Editing a minibinder against a tetratricopeptide repeat-containing protein from Propionispira

Target sequence: MFFWNNNKKKQEVPVIEKVEVADIEKLKEKIECLETDLTAALGKDRIACLNALGSAYMEIQDTEQAIHYYEISLEEDTVFGKACTDLMSLYNIKRREAAVAKDDEQLQLYLNKIDNLMQTTKTIMRKV

Starting binder sequence: SARSRALERQLEEVRQRQRLFMERVEEFLAHVARQKRERAERGGEGLSPEQERLYREYAEFLQITKEGLAQAEADTEEDQREQARKEAAQ

Folding the sequences together gives this model.
């Protein structure tokens, strides 16, 4: 039995365009700056920095780090805003990944996180 | 397995709470929309910029929750169809 090459184009070149790589590098530089700023940030500046980190990690599709920073933000300042909205999106991503992977433990974890986020937003909504 | 059945019950309970929560948010948004319309009809000021922003954020949150719930229901239905196909093939 003979091997033959798949005679249609095998691309060894990166799938990502140079422009996309440059955008990712800018985001990584932004993240490094924000993480440095976070070490000394206090009060509302700290919350803004945590939310900016959550957003930046979300842009580079690092779901776990985005969740990490948004969860810290909401824990330290429980208000309704972008952190709540983005967390719901991120939790839905993780829930579906767990469902596809048949990972029952992760599925249960993110269902609990979704439920807790809904209860938090319900409590906030009552104060409005 | 017993764990799978317990998880399926938890999934259903969370989905029921999500539906109730979404109804509450929908009622809140409808109430705000009515107040805005009534104030405009009487020549009063509408919502403040902060109230408008909050309205949009809750509306977005509701939409994301709805989409997540719909996807979760579709995943469950697909799993059920897969199980039925496996049983029919035995």
């Amino acid at each position: 039995m003979f091997f033959w090459n798949n005679n249609k184009k095998k691309q060894e070149v990166p799938v990502i365009e140079k422009v996309e790589v440059a955008d990712i590098e800018k985001l990584k530089e932004k993240i490094e700056c924000l993480e440095t700023d976070l070490t000394a940030a206090l009060g509302k500046d700290r919350i803004a920095c945590l939310n900016a980190l959550g957003s930046a990690y979300m842009e580079i599709q690092d779901t776990e780090q985005a969740i990490h920073y948004y969860e810290i933000s909401l824990e330290e300042d429980t208000v309704f805003g972008k952190a709540c909205t983005d967390l719901m999106s991120l939790y839905n991503i993780k829930r579906r990944e767990a469902a596809v992977a048949k990972d029952d433990e992760q599925l249960q974890l993110y269902l609990n996180k979704i439920d807790n986020l809904m209860q938090t937003t319900k409590t906030i909504m009552r104060k409005v | 397995s017993a764990r799978s059945r317990a998880l399926e019950r938890q999934l259903e309970e969370v989905r029921q709470r999500q539906r109730l929560f979404m109804e509450r948010v929908e009622e809140f948004l409808a109430h705000v929309a009515r107040q805005k319309r009534e104030r405009a009809e009487r020549g009063g000021e509408g919502l403040s910029p902060e109230q408008e922003r909050l309205y949009r954020e809750y509306a977005e949150f509701l939409q994301i929750t709805k989409e997540g719930l719909a996807q979760a229901e579709a995943d469950t239905e697909e799993d059920q169809r897969e199980q039925a196909r496996k049983e029919a093939a035995q």

Every structure and binding outcome here was computed, and none was measured.

1. R3M, R17Y and Y58D sharply weakened predicted affinity relative to the reference, the best design so far (here the starting binder). No reliable binding mode emerged. On helix 1, R17 had formed a salt bridge with target D115, and on helix 2, Y58 had rested against target F80 and M125. Removing that charge and placing an aspartate in a greasy patch were both plausible costs.

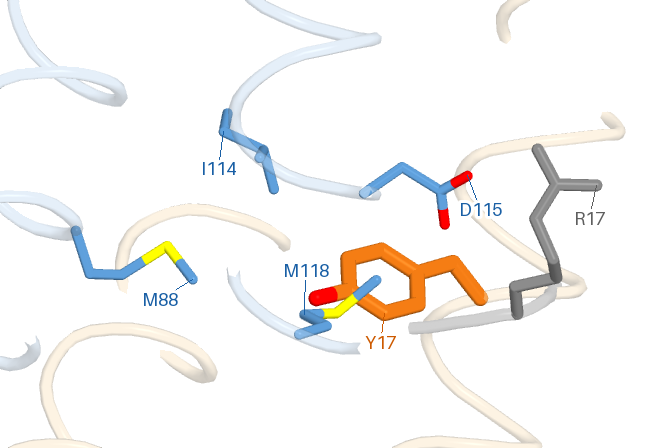
R17Y near target D115 and M118, with the variant laid onto the earlier pose (old side chain gray, new orange, target residues blue). Each close-up shows one of several predicted models, with close polar atoms joined by dashes; the text goes by what most predictions agree on, which may be fewer bonds.

2. F28Y, E57Q and I64M were a probable large impairment. Y28 still touched target M125, and Q57 added target G81. M64 stayed on target M88 and S89 but lost the backbone hydrogen bond to N92. Several unedited residues also lost contacts, so no single cause stood out.

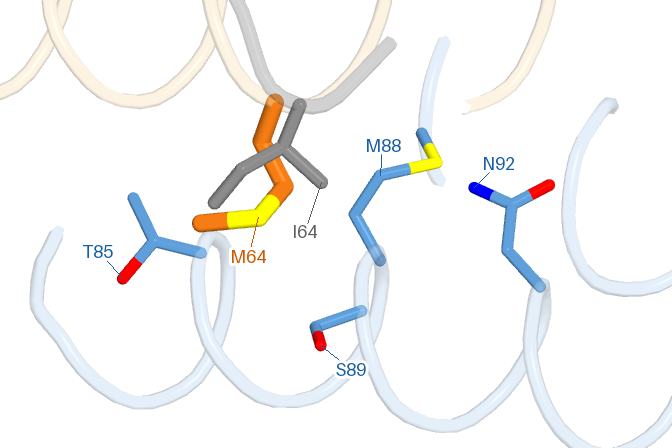
I64M beside target M88, S89 and N92.

3. The E57I, G68A, E82S design performed far worse than the reference in the predictions, with no dependable placement on the target. Serine could not replace E82's salt bridge to target K102, and alanine may have crowded the spot where G68 skimmed target N92 and R95.

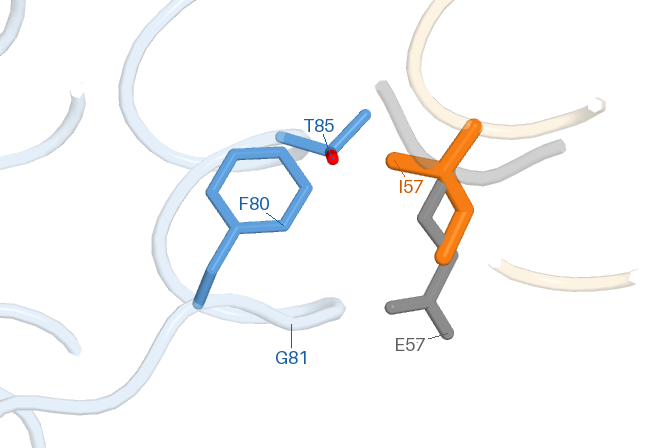
E57I near target F80, G81 and T85, with the variant laid onto the earlier pose.

4. F21W, Y58H and F61Y yielded a binder expected to grip less firmly. W21 kept target M118 and K122, but H58 lost the hydrogen bond to target M125's backbone. Y61 hydrogen-bonded to target T121 while giving up T85 and L117, suggesting that a hydroxyl suited this largely nonpolar pocket poorly.

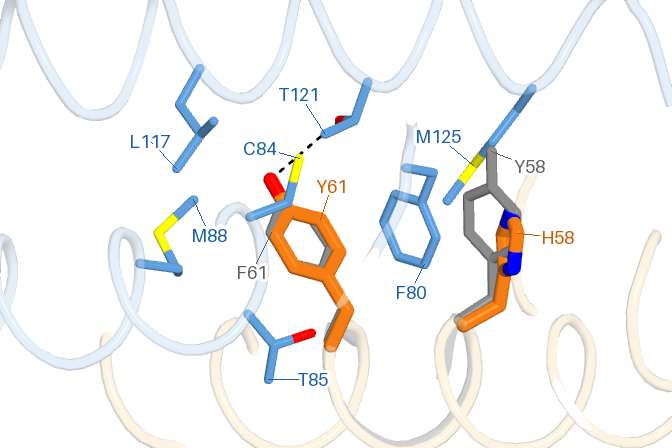
F61Y and Y58H among target F80, M88, T121 and M125.

5. Q10M, G68I and Q71D lowered predicted affinity. M10 traded hydrogen bonds with target Q108 and N112 for packing on L111, and D71 gained a salt bridge to target R96. I68 pressed against target M88 and N92, while binder I64 lost M88, perhaps displaced by the added bulk.

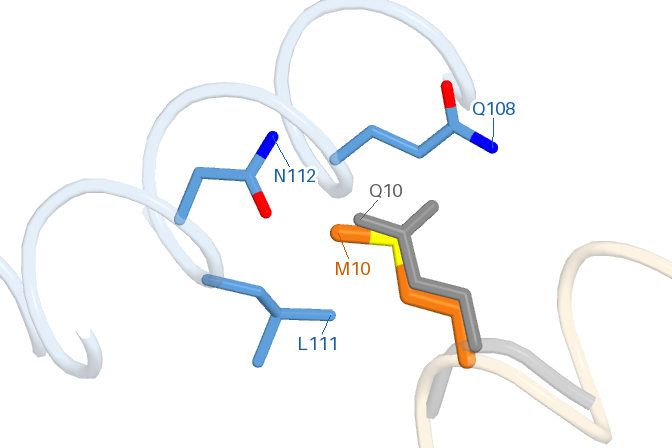
Q10M beside target Q108, L111 and N112.

6. R17A, L54F, F61K and T65V were a severe computed setback, and the model found no convincing complex. Alanine removed the group that had paired with target D115. Lysine put a charge where F61 had nestled among target F80, C84, M88 and L117, a likely penalty, though the edits were not tested separately.

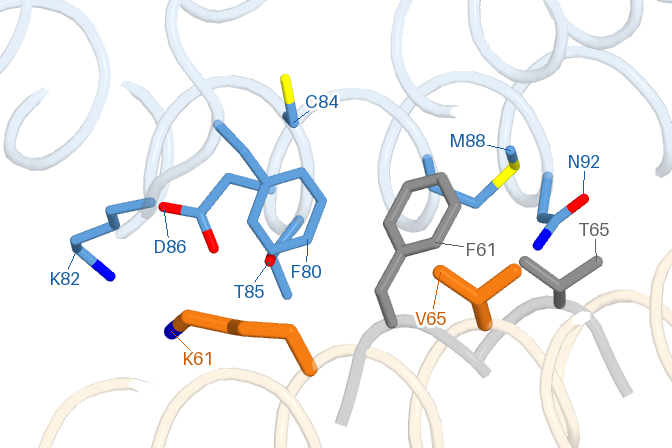
F61K and T65V near target F80, C84 and M88, with the variant laid onto the earlier pose.

7. The R3Y, L11M, Q18W, E57M design was predicted to perform on par with the reference. Y3 reached target L107, W18 added target I114, and M57 added target G81, while M11 kept leucine's partners. Polar links to target N92 and K102 disappeared, possibly offsetting the extra packing.

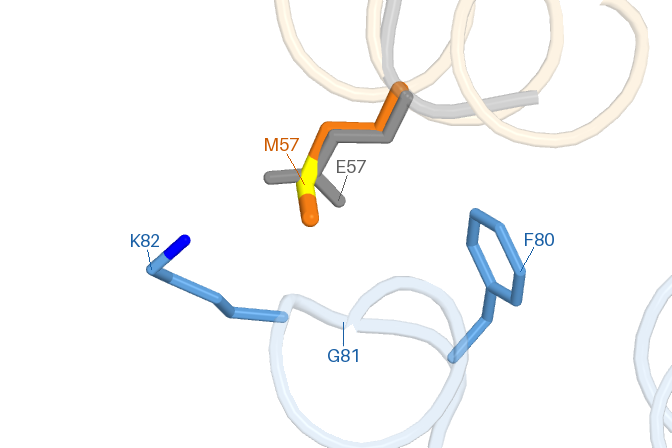
E57M beside target F80, G81 and K82.

8. Q10R, F21L, E26K and R42E gave a binder expected to hold on more firmly, and it became the reference. R10 let go of target Q108, kept the hydrogen bond to N112 and formed a salt bridge with D115. L21 retained target M118 and K122, while positions 26 and 42 made no lasting target contact. The new charge pair was a plausible contributor, but was not isolated.

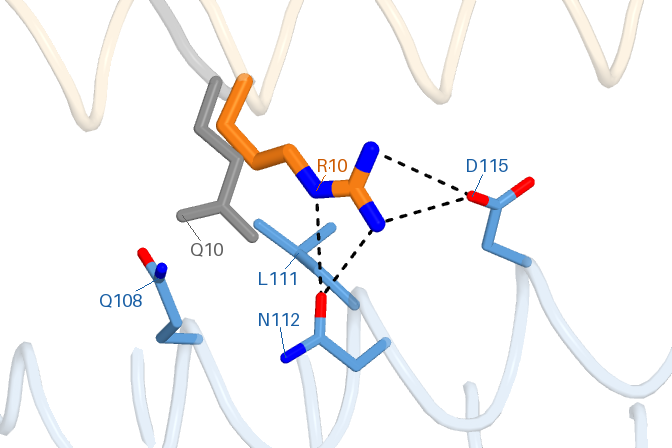
Q10R beside target Q108, N112 and D115.

9. V14P, Q18L, E57S and Q71K reduced modelled affinity, and the binder docked in another arrangement. P14 lost target L111, and K71 lost target R96. L18 moved to target L111 and S57 to target M88. Proline may have distorted helix 1, and lysine may have been repelled by R96.

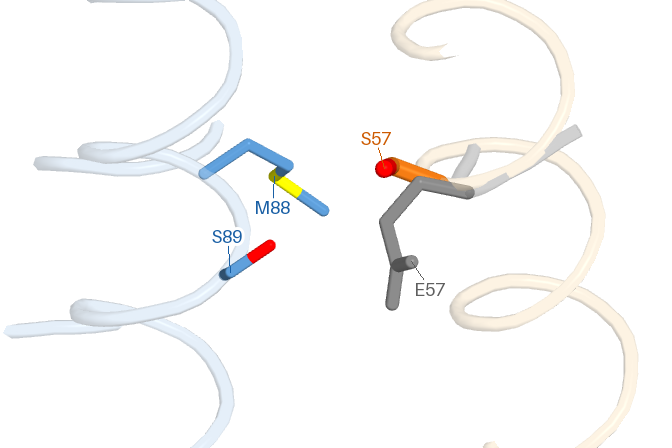
E57S near target M88 and S89, with the old binder laid onto the new pose.

10. L21Y, L54Y, E57S and Y58G were a probable major impairment. Y21 gained a hydrogen bond to target T121, and Y54 spread over target F80, I124 and V128. However, S57 lost the hydrogen bond to target T85, and G58 abandoned target M125 and only grazed F80. Glycine probably left a hollow and loosened helix 2.

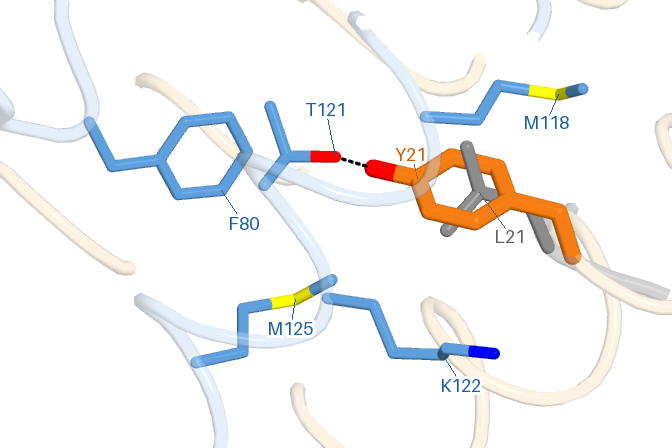
L21Y among target M118, T121, K122 and M125.

11. The R24I, E60H, Q71D design roughly matched the reference in predicted binding and was not carried forward. I24 settled against target K122 and M125, H60 stayed on target T85, and D71 again paired with target R96. These attractive contacts brought no net gain, perhaps because others, including binder F28's with target V128, were lost.

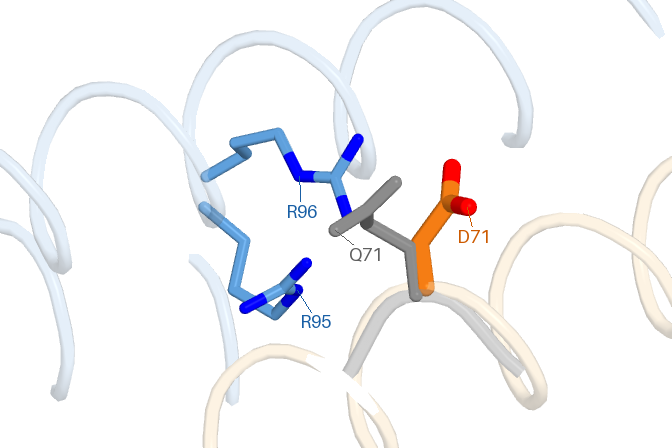
Q71D beside target R95 and R96.

12. R10L, Q18N, F28V and E57Y produced a far weaker predicted grip, and the binder slid out of position. L10 lost target N112 and D115, N18 lost target I114 and M118, and V28 no longer reached target M125 or V128. Y57 kept only target F80. Helix 1 had apparently lost support at both ends of its binding face.

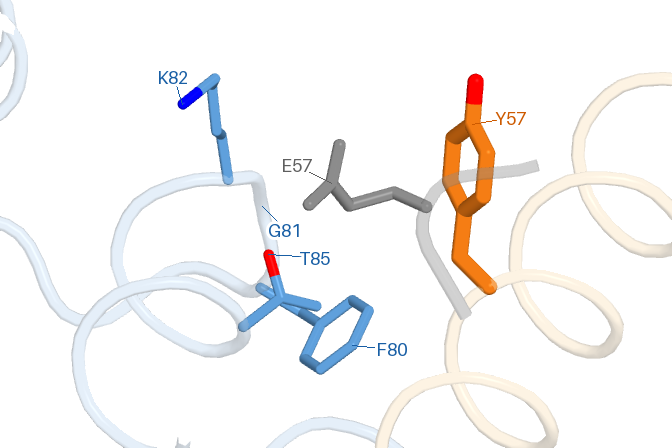
E57Y near target F80, G81, K82 and T85.

13. L11A, L21F and T65V improved predicted affinity, making this design the reference. A11 kept target L111 but released L107. F21 restored the original ring against target M118 and K122, and V65 packed against target M88, which threonine had only brushed. Binder Y58 gained hydrogen bonds to the backbone of target T121 and M125. Valine's nonpolar surface plausibly suited M88, though credit belonged to the set.

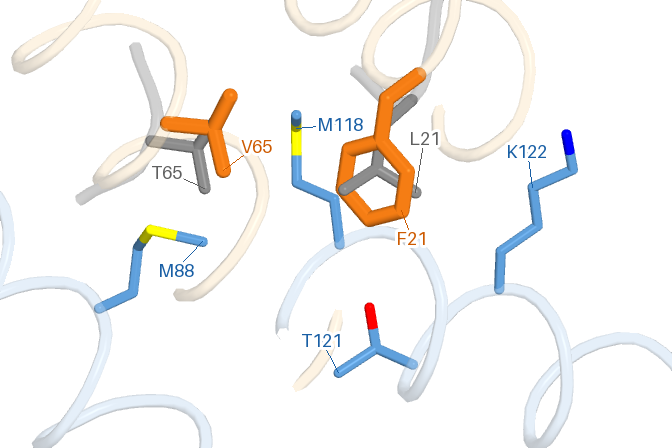
L21F and T65V beside target M88, M118, T121 and K122.

14. L7A, V14A, R17H and E57S were a probable wash, so the reference stood. The binder shifted: A7 lost its contacts, A14 moved from target L111 to D104, and H17 exchanged target D115 for hydrogen bonds with D104 and Q108. S57 stayed on target F80. Binder R24 replaced R10 and R17 as D115's partner, which may have compensated.

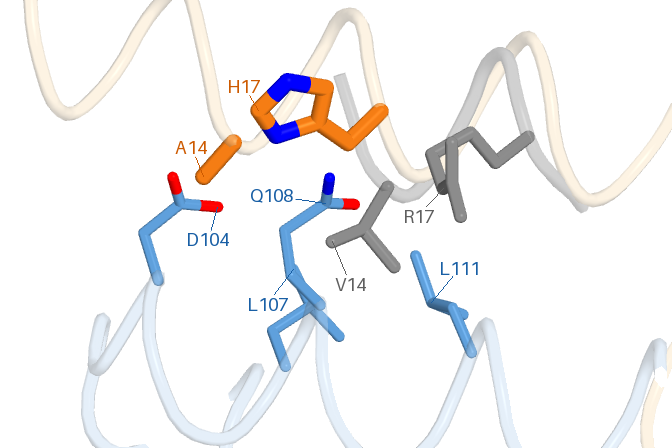
R17H and V14A near target D104, Q108 and L111, with the old binder laid onto the new pose.

15. The Q18R, F21Y, E57M, Y58W design fared far worse in the predictions and bound in a new orientation. R18 and Y21 both left target M118, while M57 extended to target T85 and M88. W58 moved from target F80 and M125 to M88, L117, M118 and T121. Its larger ring may not have fitted the original site.

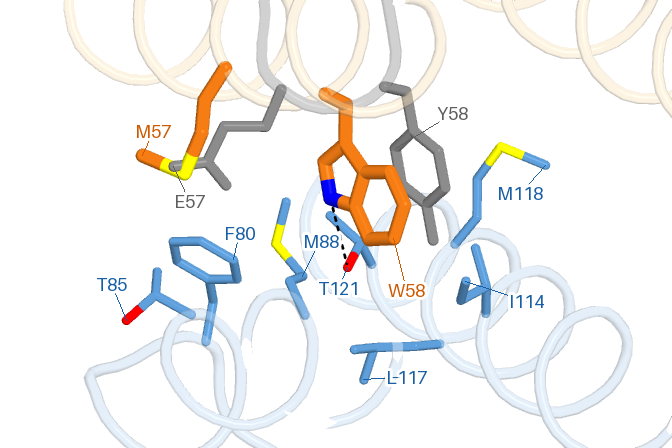
Y58W and E57M among target F80, M88, L117 and T121, with the old binder laid onto the new pose.

16. A11Y, V25M, E57L and V65L gave a binder expected to hold less tightly. Y11 added a hydrogen bond to target R95, M25 kept target M125, L57 spread to target G81, K82 and T85, and L65 added target M118. Binder Y58 lost its bond to target T121, but the contacts did not clearly explain the decline.

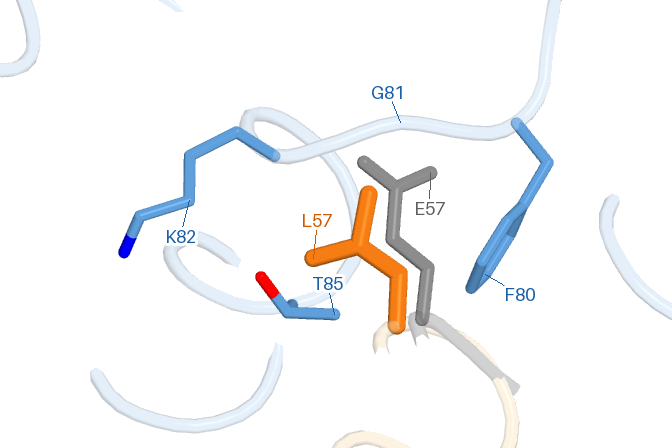
E57L beside target F80, G81, K82 and T85.

17. F28Y, R53K, E57D and Y58L left computed affinity about the same, and the reference was kept. Y28 held target M125 but lost V128, K53 made no stable contact, and D57 stayed on target F80. L58 still covered target F80 and M125 without tyrosine's hydrogen bonds, suggesting that well-fitted hydrophobic packing mattered more there.

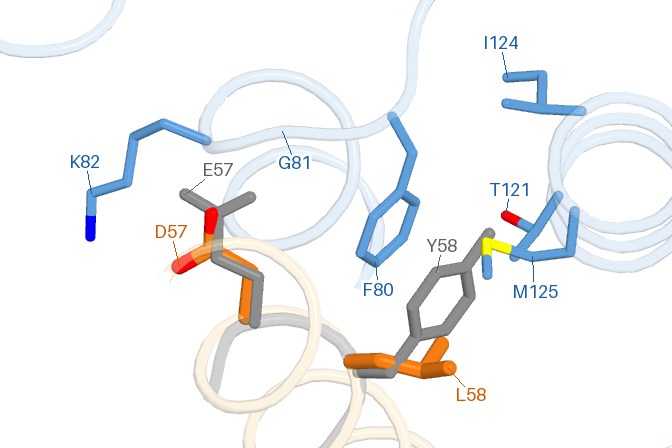
Y58L and E57D near target F80, T121 and M125.

18. F28Y, E57M, F61L and D79N were another probable wash and were not adopted. Y28 again lost target V128, M57 added target G81 and K82, and N79 replaced the salt bridge to target K102 with a hydrogen bond. L61 touched less of the pocket but kept target F80, T85 and M88, so a smaller hydrophobe seemed tolerable.

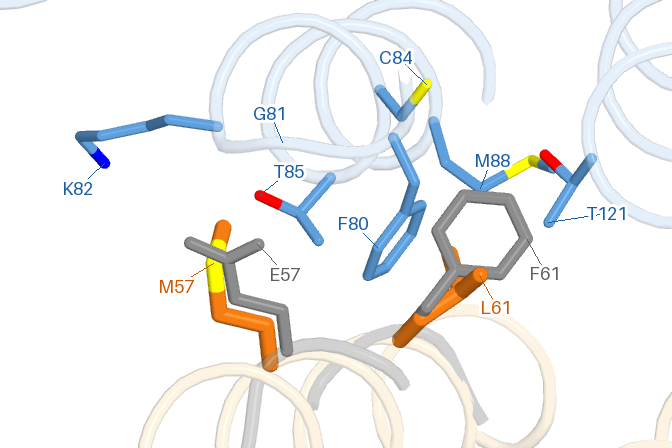
F61L and E57M beside target F80, K82, T85 and M88.

Design 13 was the best overall, with a confidently modelled interface and better predicted binding than the start. It carried Q10R, L11A, E26K, R42E and T65V, with position 21 back to phenylalanine.

Final binder sequence: SARSRALERRAEEVRQRQRLFMERVKEFLAHVARQKRERAEEGGEGLSPEQERLYREYAEFLQIVKEGLAQAEADTEEDQREQARKEAAQ

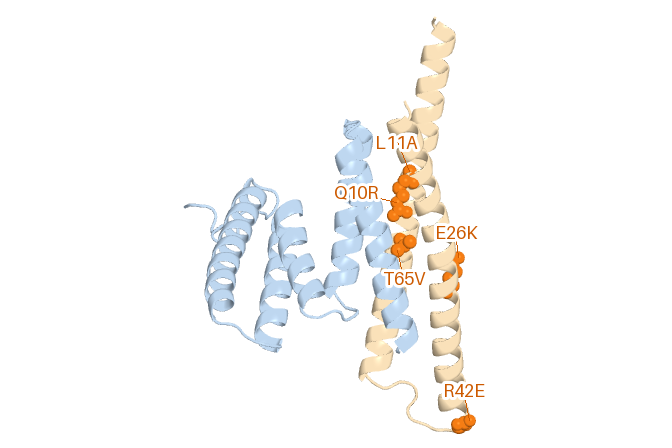
The final complex, with the target pale blue, the binder pale orange and side chains differing from the start as orange spheres.

The predictions favored a hydrophobic centre: binder Y58 on target F80 and M125, F61 in the pocket around target M88, and I64 and V65 also against M88. Leucine was tolerated at 58 or 61. On helix 1, they favored F21 on target M118 and K122, F28 on target M125 and V128, and a small residue at 11. Around this centre, the best design paired R10 and R17 with target D115, D75 with target R95, and D79 and E82 with target K102.

Designs fared worse in the predictions with a charge at 58 or 61, glycine or tryptophan at 58, proline at 14, or a residue larger than glycine at 68. Extra contacts at 57 did not by themselves signal improvement. Because every edit came in a group, these preferences remained inferences.